# Side-chain swaps in a minibinder against a YdhG-like protein

A tryptophan sits in a loop of the target, a bacterial YdhG-like domain-containing protein, beside strands bearing lysine and arginine and a second loop rich in glycine. A helical minibinder of 67 residues is modelled against this surface. All structures and binding outcomes here are computed predictions, and none comes from an assay.

Target sequence: MVEVNAGKWFDSVATDQQPIADRLRQLVFATVPCAVEEIKWSRPCYKVGGKLFCYLQTAKSHVTLGFQNGTSLDDPYGLLEGTGKDMRHTKIRSSAEINEVALLEQAAR

Starting binder: QDYRNVLSMFERSPAETQRYLEQRLADAYESGEDLSDREKDFLLQALSDLDQGRYDDVREVIEEFLQ

The two are predicted to dock like this:
Amino acid sequence: MVEVNAGKWFDSVATDQQPIADRLRQLVFATVPCAVEEIKWSRPCYKVGGKLFCYLQTAKSHVTLGFQNGTSLDDPYGLLEGTGKDMRHTKIRSSAEINEVALLEQAAR
Amino acid sequence: QDYRNVLSMFERSPAETQRYLEQRLADAYESGEDLSDREKDFLLQALSDLDQGRYDDVREVIEEFLQ
């Protein structure tokens, strides 16, 4: 796969979405310093202890932060969407402030 | 999108199915296509279950999607 490099994936994000994507990437590592970043399913995926816990994906009007075991997360602000058996996601539309730290902490456990 | 044969593909070869579903995501990424939430949820859940070897779950996900 020519595009297995996370740096290339982030460089290819649309200019108006780069601040959101970059901020979320920073938030993942700030929250889970030992996270391992890998391009999988054409998107950045993050593992801890060999287990995938979250991923990023761009879309037209937002950047998606997705969670492998999203149904197990306490979501008091109702951020999570999705219909999968255990995967859920939230859509981030602003680069000003991203407050998903609690979800990331739980997902990484 | 034409997923009508994906169940029979899975029953013949989980590995072929994994490559097929991964290629769909790669093609959408390269073309800039904005997949519906329904299709994205299907692809990611199926691929996650395939990656974990949870084949009964993969079959269920495919069957529910094709209904």

Each mutant carries one swap in the binder and is compared with the current lead, initially the starting design.

## S48A

The S48A mutant is predicted to bind less strongly. Ser48, in the binder's third helix, hydrogen-bonds to target Gln68, whereas alanine only grazes that residue and its neighbours. The missing hydroxyl is the likely cost, although a salt bridge from binder Arg54 to target Asp86 also disappears.

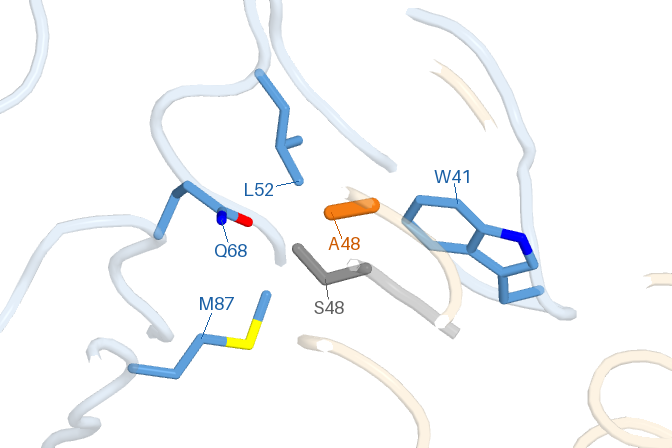
S48A beside target Trp41, Leu52, Gln68 and Met87, with the old side chain in gray, the new in orange and target residues in blue. These views use one predicted model apiece and draw its polar contacts as dashes; the description keeps to bonds found in a majority of the models.

## L47V

The computed verdict on L47V is reduced binding. Leucine and valine both rest against target Trp41 from the third helix, but the shorter, β-branched valine may fit the ring less well. Binder Tyr29 also loses target Trp9 and Ser12, and binder Asp37 loses its salt bridge to target Lys91.

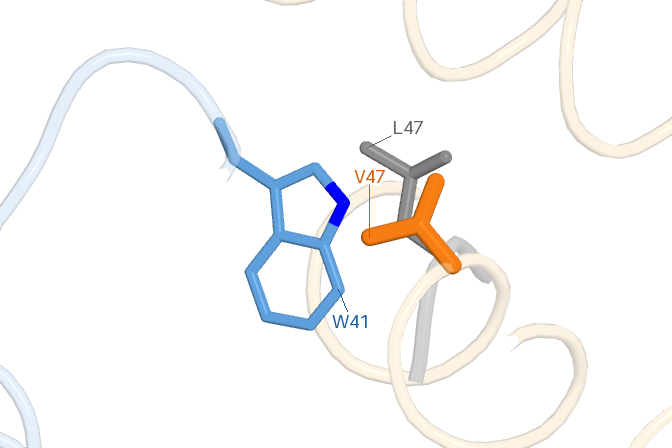
L47V beside target Trp41.

## D51Y

D51Y is classed, by prediction, as strongly affinity-reducing. Asp51, in the third helix, forms a salt bridge with target Lys40, which a bulky, neutral tyrosine cannot reproduce. The mutant cannot be placed reliably on the target, so its contacts are unknown.

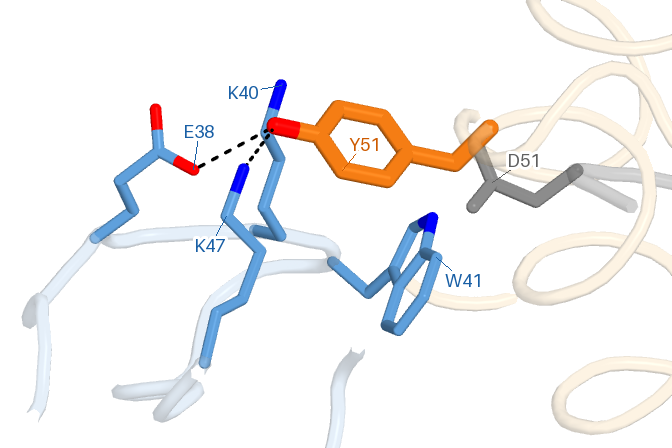
D51Y with target Glu38, Lys40, Trp41 and Lys47.

## D51K

Modelling suggests that with D51K the binder loses much of its affinity. Lysine puts a positive charge where aspartate paired with target Lys40, and again no dependable binding arrangement emerges. As both neutral and positive replacements fare badly, the salt bridge appears important.

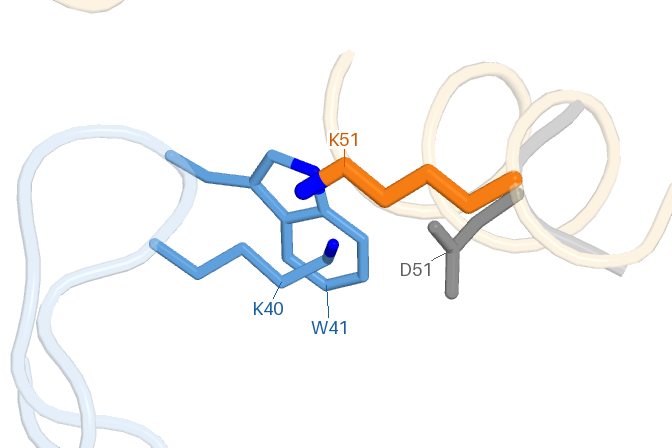
The D51K mutant laid onto the current lead's pose, with target Lys40 and Trp41.

## D41S

With D41S, predicted affinity falls far below that of the current lead. Binder Asp41, in the third helix, hydrogen-bonds to both the side chain and the backbone of target Thr83. Serine makes neither bond and merely brushes target Gly84 and Met87, presumably because it is too short to reach.

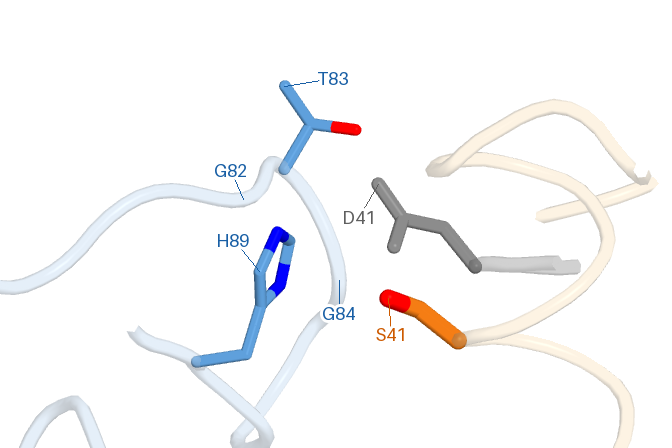
D41S facing target Gly82, Thr83, Gly84 and His89.

## L47F

If L47F is built into the binder, the target is expected to find it a much looser partner. Leucine's contact with target Trp41 gives way to a complex too uncertain to interpret. Together with the valine result, this suggests a space suited to leucine's shape, which a rigid ring may overfill.

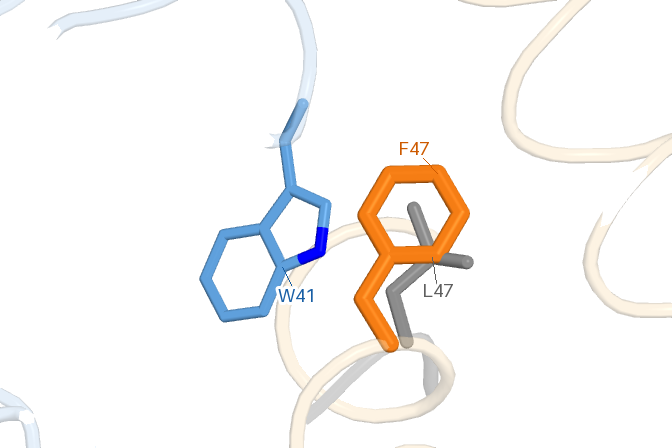
L47F beside target Trp41.

## D41N

The D41N mutant is expected to bind less strongly. Asparagine keeps the hydrogen bond to the backbone of target Thr83 but loses the one to its side chain. The penalty is milder than with serine, consistent with aspartate's length preserving part of the interaction and its carboxylate being needed for the rest.

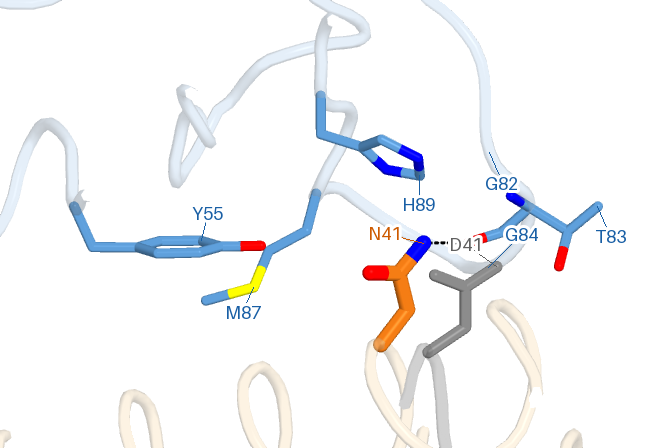
D41N with target Tyr55, Gly82, Thr83, Gly84, Met87 and His89.

## L25W

For L25W, the predicted verdict is sharply reduced binding. Leu25, in the second helix, lies against target Trp41. Tryptophan keeps that contact, adds a hydrogen bond to the same residue's backbone and reaches target Arg43. However, binder Tyr29, one turn along, loses target Trp9 and Ser12. The larger ring may displace the helix, so extra local contacts need not mean a better fit.

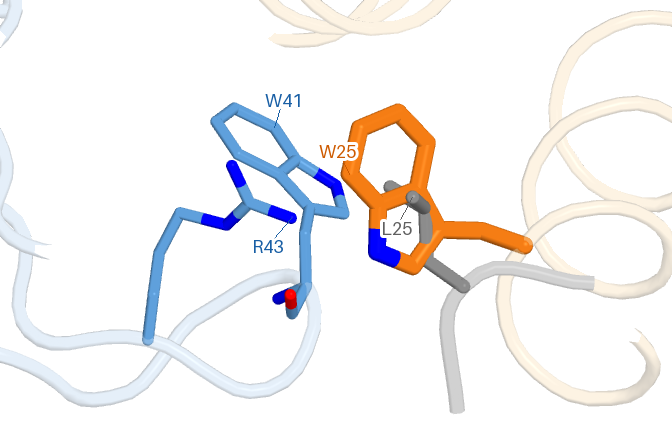
L25W against target Trp41 and Arg43.

## L21F

L21F is predicted to be affinity-enhancing, and the mutant becomes the current lead. Neither leucine nor phenylalanine at this second-helix position touches the target consistently. The only new contact is between binder Gln45 and target Gly84. Altered packing within the binder might be responsible, but the contacts do not establish a cause.

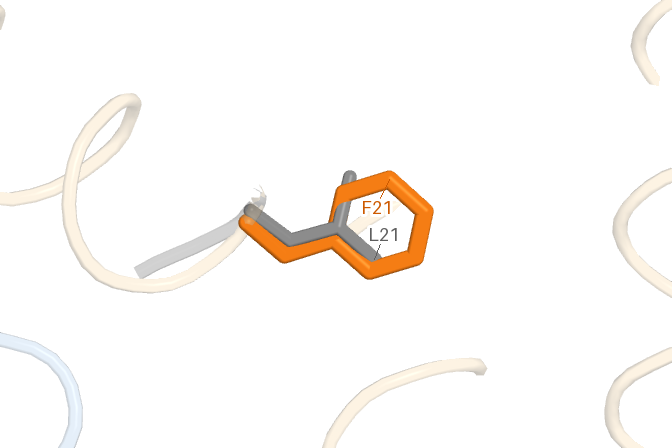
L21F, with no target residue near enough to be drawn.

## Q45D

Modelling indicates a large loss of affinity upon Q45D. Gln45, in the third helix, lies along target Gly84 and Lys85 and hydrogen-bonds to the backbone of Lys85, Asp86 and Met87. Aspartate keeps those bonds but shifts its packing to Met87 and brings a negative charge close to Asp86. Repulsion is a plausible cause, compounded by the loss of binder Arg54's salt bridge to Asp86 and binder Asp41's bond to the side chain of target Thr83.

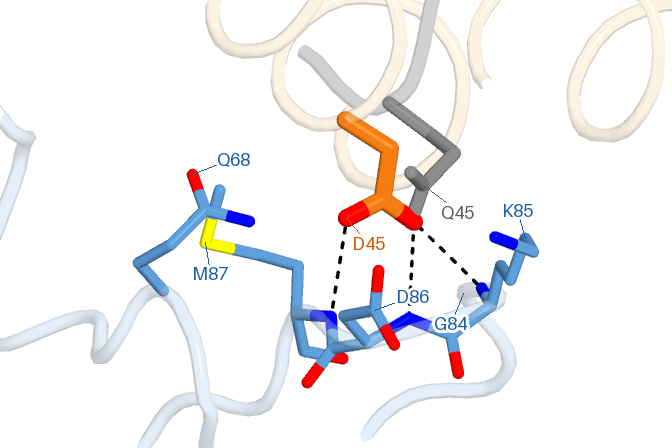
Q45D with target Gln68, Gly84, Lys85, Asp86 and Met87.

## E60T

E60T leaves computed affinity about level with the current lead, and is not carried forward. Glu60, in the binder's fourth helix, touches target Lys85 and forms a salt bridge with it, while threonine makes no lasting contact. The bridge seems dispensable, perhaps because binder Asp57 also pairs with that lysine.

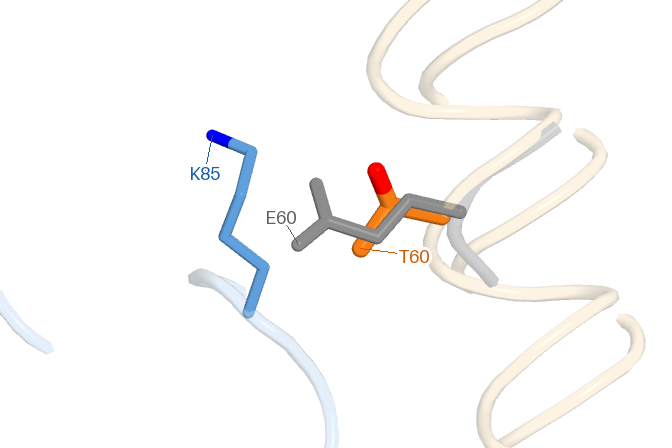
E60T near target Lys85.

## K40N

Given K40N, the target is predicted to find the binder a tighter partner, and the swap joins L21F in the current lead. Binder Lys40, in the third helix, only skims target Ala59, whereas asparagine hydrogen-bonds to target Gln57. Binder Asp34 also settles against target Ala59 and Lys60, bonding to the latter's backbone. A short, neutral amide may let this edge sit closer to a surface that already carries positive charge. The gain comes despite binder Tyr29 losing its hydrogen bond to target Ser12.

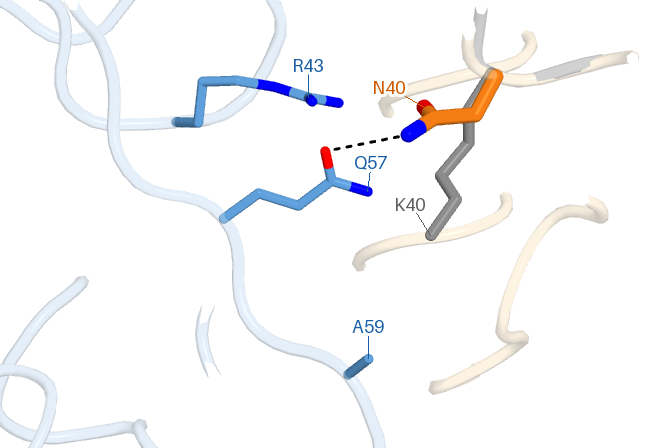
K40N with target Arg43, Gln57 and Ala59.

## E64R

The E64R mutant is predicted to bind about as strongly as the current lead, which stays unchanged. Neither glutamate nor arginine at this fourth-helix position holds a contact with the target, which likely explains why reversing the charge matters so little.

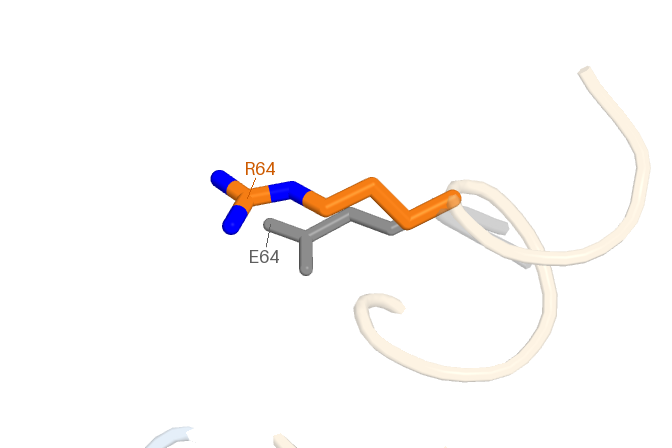
E64R, with no target residue close enough to show.

## Y20F

The modelled verdict on Y20F is essentially unchanged binding, and the swap is not kept. This second-helix position has no persistent target contact with either ring, so the tyrosine hydroxyl has no evident interface role.

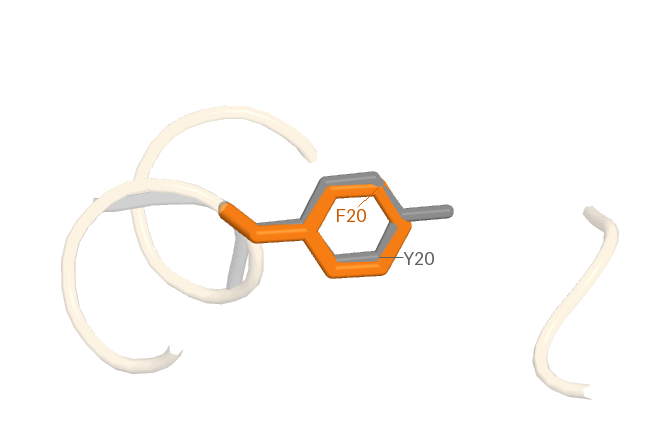
Y20F, with no target residue within drawing range.

## L47R

The prediction classes L47R as strongly affinity-reducing. Arginine still lies against target Trp41, but binder Leu44 loses its packing against target Arg43, and binder Asp51 its packing against target Lys40. A long, positive side chain may be unwelcome near that lysine. More broadly, smaller, aromatic and charged replacements all fall short, pointing to a close fit for leucine.

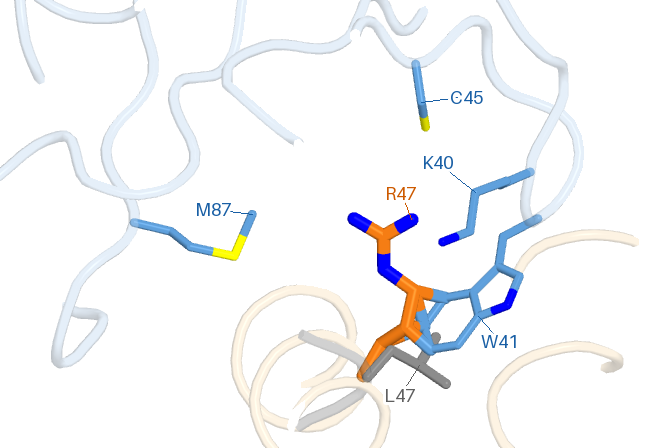
L47R with target Lys40, Trp41, Cys45 and Met87.

## D34L

Modelling suggests that the binder loses affinity upon D34L. In the loop before the third helix, leucine keeps aspartate's contact with target Ala59 and Lys60 but lacks its hydrogen bond to the Lys60 backbone. Binder Asp41 also loses both bonds to target Thr83, and the return of binder Tyr29's bond to target Ser12 does not compensate. A polar anchor here may help position the following helix.

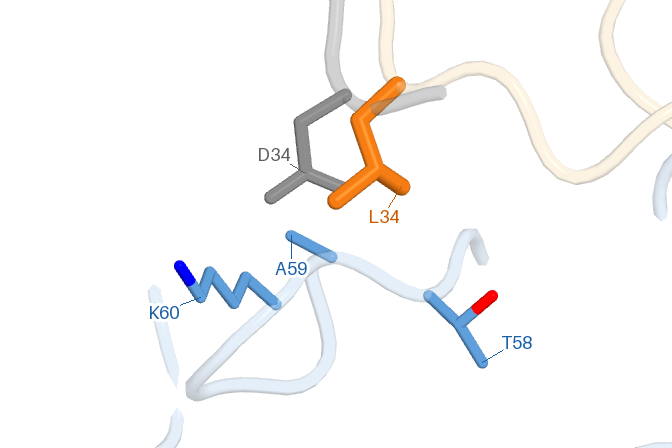
D34L beside target Thr58, Ala59 and Lys60.

## The final design

The best design is L21F+K40N. Its interface is modelled with confidence, and it is predicted to bind far better than the starting design.

Final binder: QDYRNVLSMFERSPAETQRYFEQRLADAYESGEDLSDRENDFLLQALSDLDQGRYDDVREVIEEFLQ

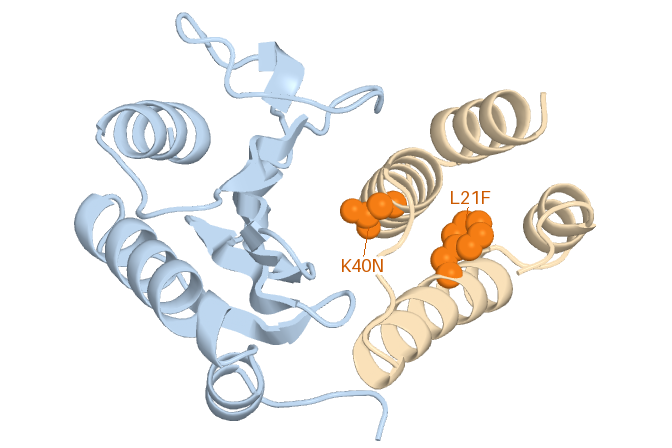
The whole final complex, with the target in pale blue, the binder in pale orange and the L21F and K40N side chains as orange spheres.

## What the target wants from a binder

The predictions favor leucines around target Trp41, at binder positions 25 and 47. Binder Leu44, which touches target Trp41, Arg43, Tyr55 and Met87, and binder Tyr29, against target Trp9 and Ser42, complete this packing, although neither is tested by a swap.

Around these, the predictions favor specific polar partners. Binder Asp51 pairs with target Lys40, binder Asp41 with target Thr83, and binder Ser48 with target Gln68. A neutral Gln45 on the binder follows the backbone of target residues 85 to 87. At the edge, binder Asn40 meets target Gln57, and binder Asp34 holds the backbone of target Lys60. Phenylalanine is favored at binder position 21 for reasons that remain unclear, while positions 20, 60 and 64 tolerate the swaps tried.

The changes to avoid, on these predictions, are larger side chains or a shortened Leu47 against target Trp41, positive charge near target Lys40, an acid at binder position 45 beside target Asp86, and removal of the hydrogen-bonding groups at binder positions 34, 41 and 48.